An arginine stands just beyond a long helical repeat of leucine, glutamine and glycine in the target, a DUF4351 domain-containing protein. The binder facing this site is a 94-residue helical minibinder. All structures and outcomes here are computed predictions, with nothing measured in a lab.

Target sequence: MTVLRESPWYREILEEGLQQGLQQGLQQGLQQGLQQGLQQGLQQGLRQGVVRLLQERFGTANGQMEAIGRDLEAIRDPDLLQDLLVEAARTESLDAFLDRLRSLA

Starting binder: SEKIKDKADDLKDEIDDLKDKVDESDALTDAEKEVLKFFLDGVEKVLDAVEELADDLKDDPTGDVVIASLAETVSPAGLFFKKIVNIYKALTGN

In silico complex, binder last:
Amino acid sequence: MTVLRESPWYREILEEGLQQGLQQGLQQGLQQGLQQGLQQGLQQGLRQGVVRLLQERFGTANGQMEAIGRDLEAIRDPDLLQDLLVEAARTESLDAFLDRLRSLA
Amino acid sequence: SEKIKDKADDLKDEIDDLKDKVDESDALTDAEKEVLKFFLDGVEKVLDAVEELADDLKDDPTGDVVIASLAETVSPAGLFFKKIVNIYKALTGN
Repeated sequence: MTVLRESPWYREILEEGLQQGLQQGLQQGLQQGLQQGLQQGLQQGLRQGVVRLLQERFGTANGQMEAIGRDLEAIRDPDLLQDLLVEAARTESLDAFLDRLRSLA
Repeated sequence: SEKIKDKADDLKDEIDDLKDKVDESDALTDAEKEVLKFFLDGVEKVLDAVEELADDLKDDPTGDVVIASLAETVSPAGLFFKKIVNIYKALTGN
């Protein structure tokens, strides 16, 4: 093991191949992970924001918040989630918000 | 690579400006401030990671392809920031 790593042959052949494989894997994983993580993080952040604002305004009915969270997971459109966040901040009642959320299902 | 850092730094400056507006707003509740700052911190962390990776790779001969992929992340981050701005405007009436 150590003798192979110190060989000039090892450094030029295996290190070049390993470096190329790491760069290709890093490139694919980074591109997909950053784009997907950014989109998924925005979606999940908006969903968490909806729940956070509803809990703050209407209290901590835990079973209802878990159900709202599950319904929100079905909504992937960031524009729609953005509208729901603003509605969570402004809705006149929790029931009005739930009627809105049910109409999207 | 230098263009990536300039665009990321410009967006981070806009993020910082909005954080200040959020903190100073009389129209936002504490919970609304918490939610908006959580979003802004998240976008800023993505931009910080992009800049750190681009800096780590700037001297790597094969790094140009990875850096180009990082550059493609800055535009989606800007779109997410714009959604945060729209939420701020909707909540404050601006």

Each step alters the template, meaning the best design so far.

## Step 1: F39->L

Introduced into the starting binder, F39->L produces a large gain in predicted binding. On binder helix 2, the phenylalanine lies against target G45, L46 and L85, while leucine keeps only G45 and L46. Glycine lets a neighbouring helix come close, and the smaller side chain may suit that spacing better. L39 enters the template.

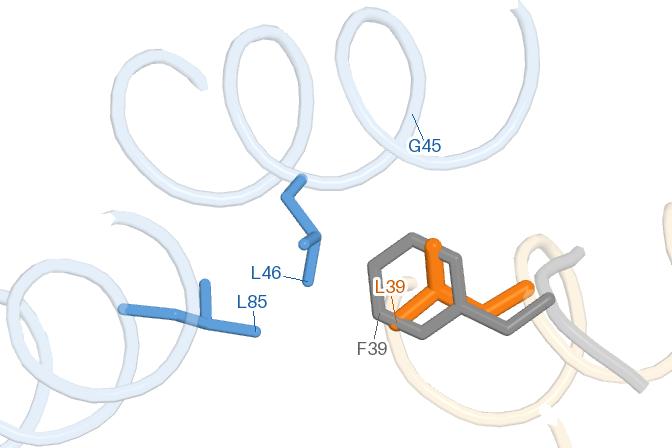
F39->L beside target G45, L46 and L85, with the old side chain gray, the new one orange and target residues blue. Here and below, any dashes link polar atoms that lie close in one sampled model; the text goes by what most predictions agree on, which may be fewer bonds.

## Step 2: E32->Q + E34->S + K83->F

The binder with E32->Q + E34->S + K83->F is a far weaker predicted hit than the template and is discarded. In the template, binder E34 and K83 form salt bridges with target R52 and D79, while binder E32 only grazes the target. Removing both bridges may hurt, but the variant has no reliable placement to check this against.

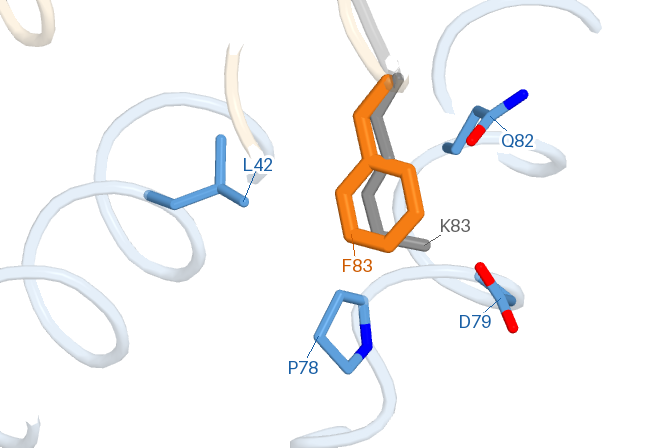
K83->F with target L42, P78, D79 and Q82.

## Step 3: L39->A + E72->V + T73->V

L39->A + E72->V + T73->V is evaluated for binding, and the computed call is strongly unfavorable. No dependable complex emerges, and the template stands. Alanine probably leaves a gap over target G45 and L46. On binder helix 3, valine cannot reproduce the hydrogen bond from E72 to target Q31, while binder T73 has only faint contacts to lose. The three effects cannot be separated.

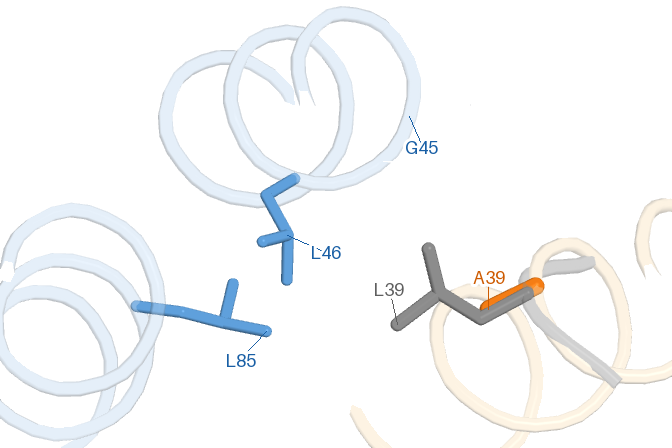
L39->A with target G45, L46 and L85.

## Step 4: A31->V + F80->A + K83->I

The modelled interface for A31->V + F80->A + K83->I is likely better than the template's. On helix 2, V31 adds target R52 and L53 to alanine's contact with target E56. On helix 3, A80 gives up most of the ring's packing against target L38, Q39 and L42. Binder I83 stays on target P78 and trades the D79 salt bridge for contact with Q82.

Elsewhere, binder S69, E72 and P76 settle against target Q27, Q31 and Q35, while binder V35 leaves target L85. This suggests a shift in seating that no single change can claim. All three are carried forward.

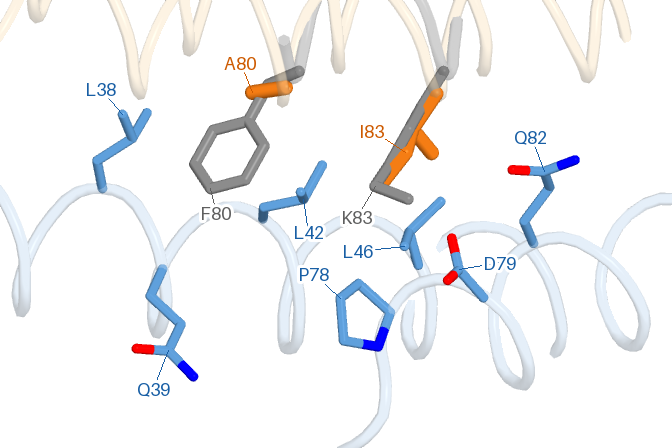
K83->I and F80->A with target L38, Q39, L42, P78, D79 and Q82.

## Step 5: I83->E + I87->P

Introduced into the template, I83->E + I87->P produces a large loss in predicted binding. The variant cannot be placed with confidence and is dropped. Binder I87 normally rests on target Q82, L85 and V86, and proline probably both removes that packing and distorts helix 3. Glutamate at binder position 83 may also repel target D79.

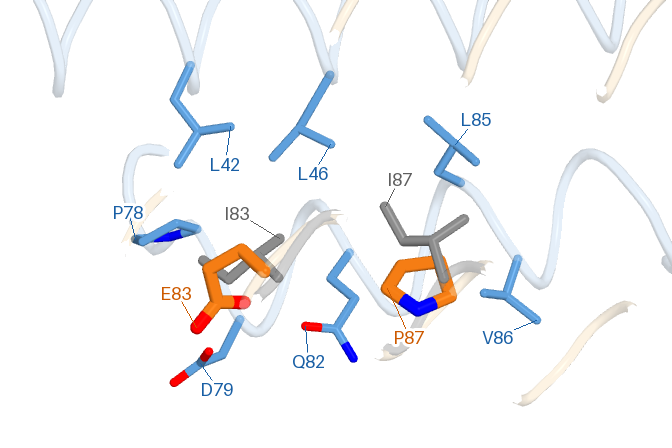
I87->P and I83->E with target P78, D79, Q82, L85 and V86.

## Step 6: L91->F

The binder with L91->F is a weaker predicted hit than the template. Near the end of helix 3, leucine contacts target V86 and R90, with a backbone hydrogen bond to the latter. Phenylalanine keeps target V86 but exchanges R90 for A89. Binder E34 and V35 gain packing, while binder E72, P76 and I87 lose some. The ring seems to disturb the fit well beyond its own position, and leucine stays.

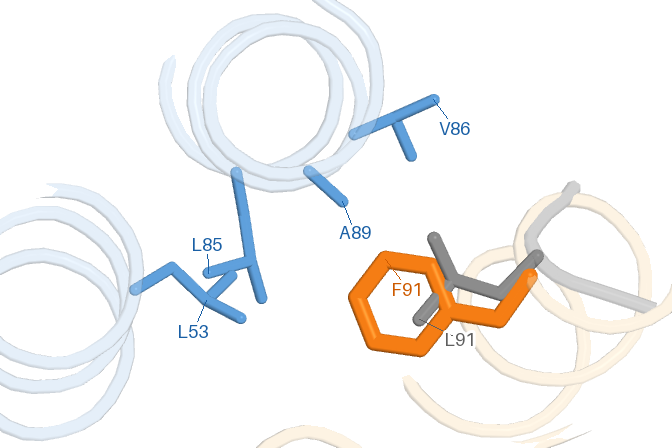
L91->F with target L53, L85, V86 and A89.

## Step 7: S69->H + L91->Q

For S69->H + L91->Q, the computed call on binding is strongly unfavorable, and neither change is kept. Histidine adds bulk where binder S69 meets target Q27, and glutamine puts a polar amide where binder L91 covers target V86. Either could matter, and there is no trustworthy bound structure to distinguish them.

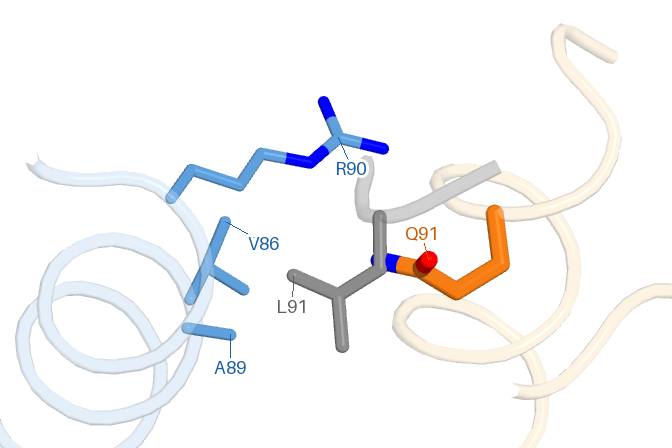
L91->Q with target V86, A89 and R90.

## Step 8: S69->Q + E72->N

The modelled interface for S69->Q + E72->N is likely on a par with the template's. Binder Q69 still meets target Q27. The shorter N72 loses the hydrogen bond to target Q31 and only brushes it. Binder E32 also gains target A89, while binder I83 loses target P78. The Q31 bond appears dispensable in this setting, and the template is unchanged.

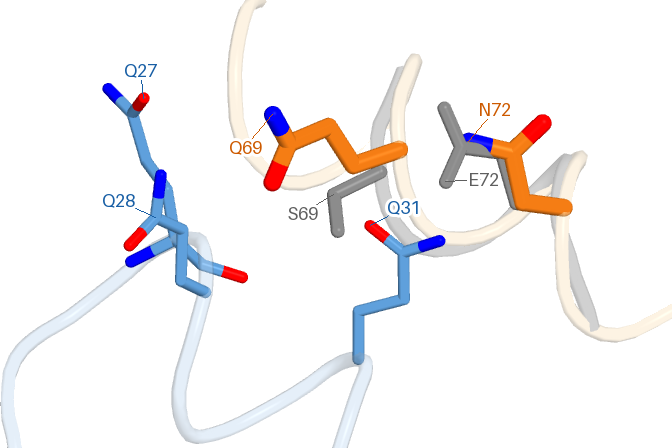
S69->Q and E72->N with target Q27, Q28 and Q31.

## Step 9: L53->E + A80->S

Introduced into the template, L53->E + A80->S produces no net change in predicted binding and is not adopted. Binder position 53, on helix 2, has no consistent target contact with either side chain. Serine at binder position 80, like alanine, just skims target L38 and L42, so the interface probably registers little difference.

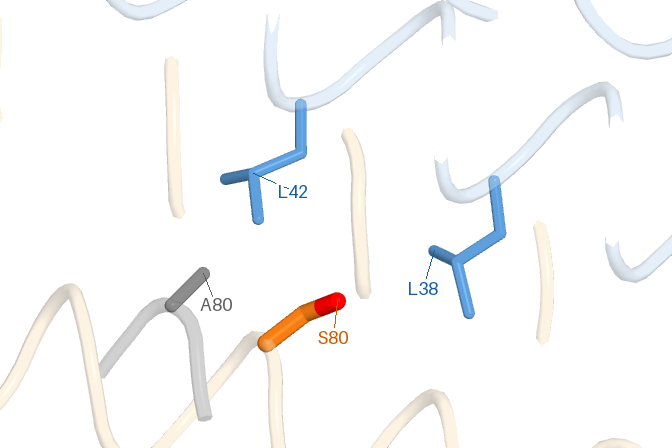
A80->S with target L38 and L42.

## Step 10: L39->F + E72->K + L91->H

The binder with L39->F + E72->K + L91->H is a far weaker predicted hit and is set aside, with no convincing bound arrangement. It reverses the charge facing target Q31 and replaces the leucine against target V86 and R90 with a polar ring. It also undoes step 1, making binder F39 a likely contributor, though perhaps not the only one.

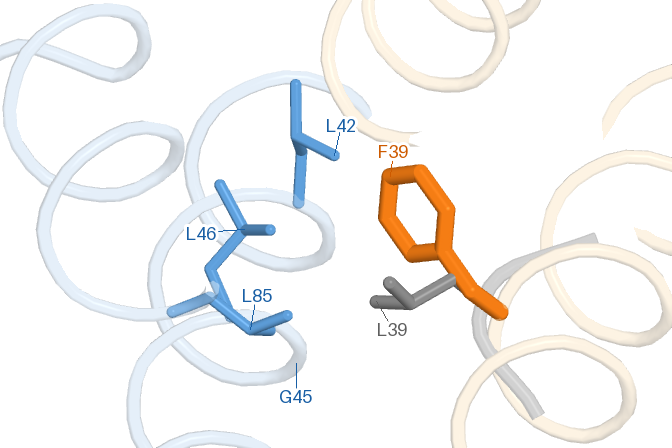
L39->F with target L42, G45, L46 and L85.

## Step 11: V31->S

V31->S is evaluated for binding, and the computed call is neutral. Serine gives up valine's packing against target R52 and L53 but stays on target E56 and hydrogen-bonds to it. Binder E32 and V35 pick up target L53 and L85. These gains plausibly offset the loss, and the template retains valine.

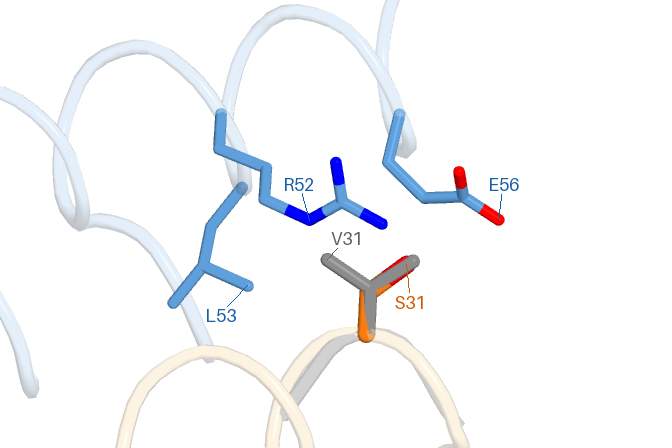
V31->S with target R52, L53 and E56.

## Step 12: T62->E + V66->H

The modelled interface for T62->E + V66->H is likely equal to the template's, so the pair is left behind. Early in helix 3, binder position 62 loses its faint contact with target Q19 and Q23. Binder position 66 goes from grazing target L30 to resting on Q27. This edge of the interface seems to tolerate polar substitutions.

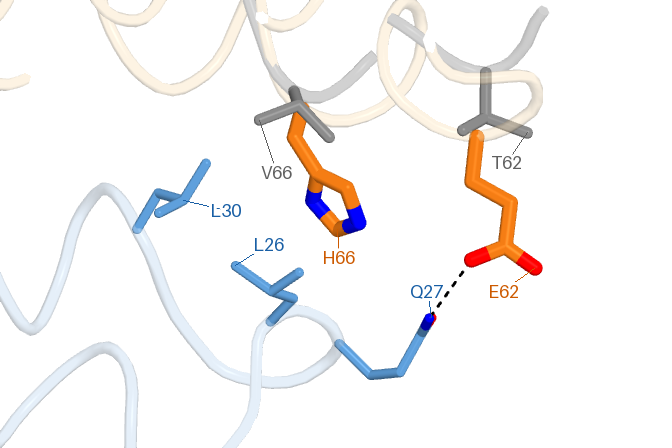
V66->H and T62->E with target L26, Q27 and L30.

## Step 13: V65->L + A80->K

Introduced into the template, V65->L + A80->K produces a loss in predicted binding and is rejected. Binder L65 replaces packing against target Q27 with a backbone hydrogen bond, and binder K80 presses on target L38 and L42. Binder V35 and V66 gain contacts, but E72 loses target Q31 and I83 loses target P78.

Similar losses are tolerated in step 8, so the contacts do not fully explain this result. One possibility is that a long side chain at position 80 props the helices apart.

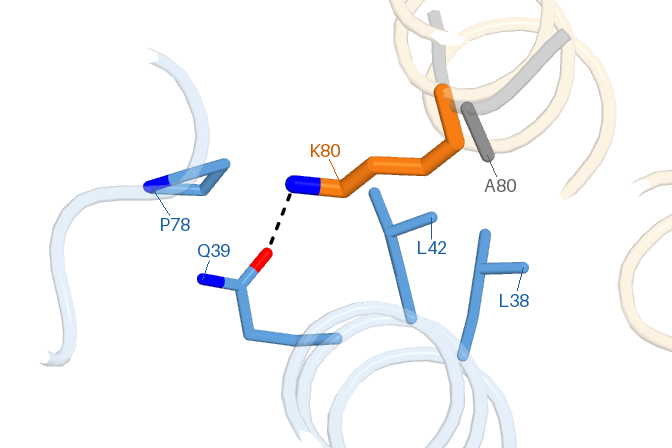
A80->K with target L38, Q39, L42 and P78.

## Step 14: E32->W + N86->H

The binder with E32->W + N86->H is a far weaker predicted hit than the template, which stays in place. There, binder E32 forms a salt bridge with target R90, and binder N86 lies against target Q82. Tryptophan cannot make that bridge, and either new ring might crowd the site, though the variant's placement is too uncertain to tell.

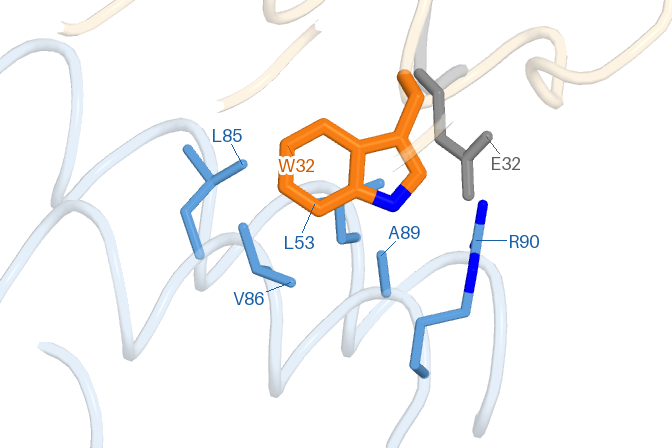
E32->W with target L53, L85, V86, A89 and R90.

## Step 15: G42->H + S69->G

For G42->H + S69->G, the computed call on binding is favorable. Binder G42, on helix 2, has no lasting target contact. Histidine there fits against target L38, G41 and L42 and hydrogen-bonds to the target backbone at G37, L38 and L42. The target's glycines leave its main chain accessible, which should suit a flat, polar ring.

Binder G69 loosens the contact with target Q27, while binder V35 regains target L85 and binder P76 leaves target Q35. Histidine is the more plausible source of the gain, but it is not tested alone. Both changes join the template.

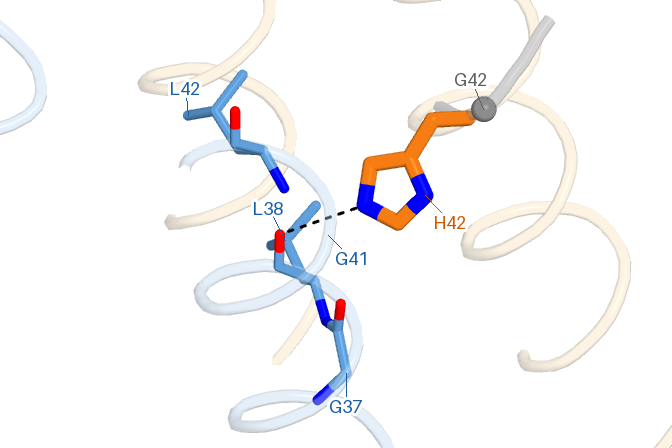
G42->H with target G37, L38, G41 and L42.

## Step 16: E34->D

The modelled interface for E34->D is likely as good as the template's. The shorter aspartate preserves the salt bridge from helix 2 to target R52, perhaps because arginine is flexible enough to reach either acid. The template keeps E34.

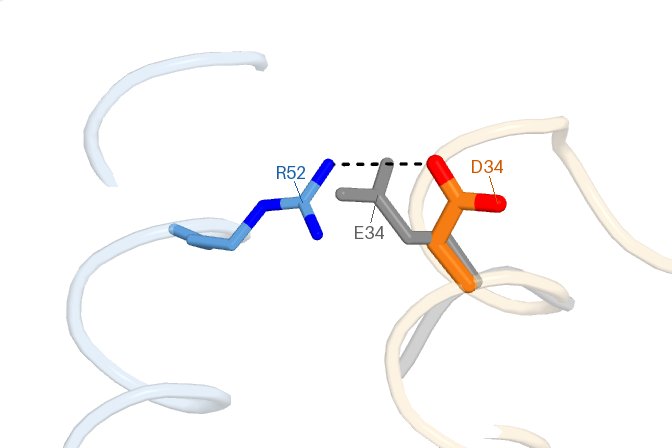
E34->D with target R52.

## Step 17: V31->F + V35->A + V46->N

Introduced into the template, V31->F + V35->A + V46->N produces a large loss in predicted binding. It yields no credible complex and is dropped. Each of these helix 2 changes is a suspect. Phenylalanine may crowd target R52, L53 and E56, alanine may underfill the space over target G49, R52 and L85, and asparagine puts a polar group against target L38.

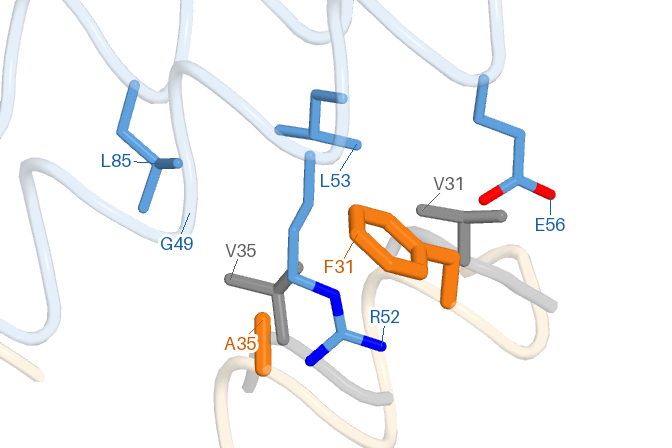
V31->F and V35->A with target G49, R52, L53, E56 and L85.

## The resulting design

The best design comes from step 15 and carries A31->V + F39->L + G42->H + S69->G + F80->A + K83->I. Its interface is confidently modelled, and its predicted binding is far better than the starting binder's.

Final sequence: SEKIKDKADDLKDEIDDLKDKVDESDALTDVEKEVLKFLLDHVEKVLDAVEELADDLKDDPTGDVVIAGLAETVSPAGLAFKIIVNIYKALTGN

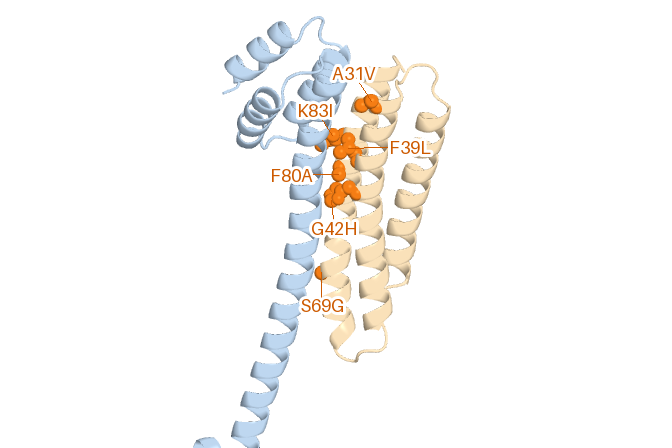
The final complex, with the target pale blue, the binder pale orange and side chains that differ from the start as orange spheres.

Along binder helix 2, the predictions favor a close fit to the target's glycine-rich face. Leucine at 39, over target G45 and L46, has the clearest support. Binder V35 covers target G49, and binder H42 reaches the exposed backbone around target G37 and G41. Acids at binder positions 32 and 34 pair with target R90 and R52. Either acid serves at 34, and position 31 accepts valine or serine.

Along helix 3, they favor aliphatic side chains at 83, 87 and 91, spanning target P78, Q82, L85, V86 and R90, and apparently a small residue at 80. Binder positions 62, 66, 69 and 72 allow some variation.

The predictions argue most directly against phenylalanine at binder positions 39 and 91. With less certainty, since these changes come in groups, they also discourage alanine at 35 or 39, large rings at 31 or 32, bulk at 80, proline at 87 and polar side chains at 46 or 91.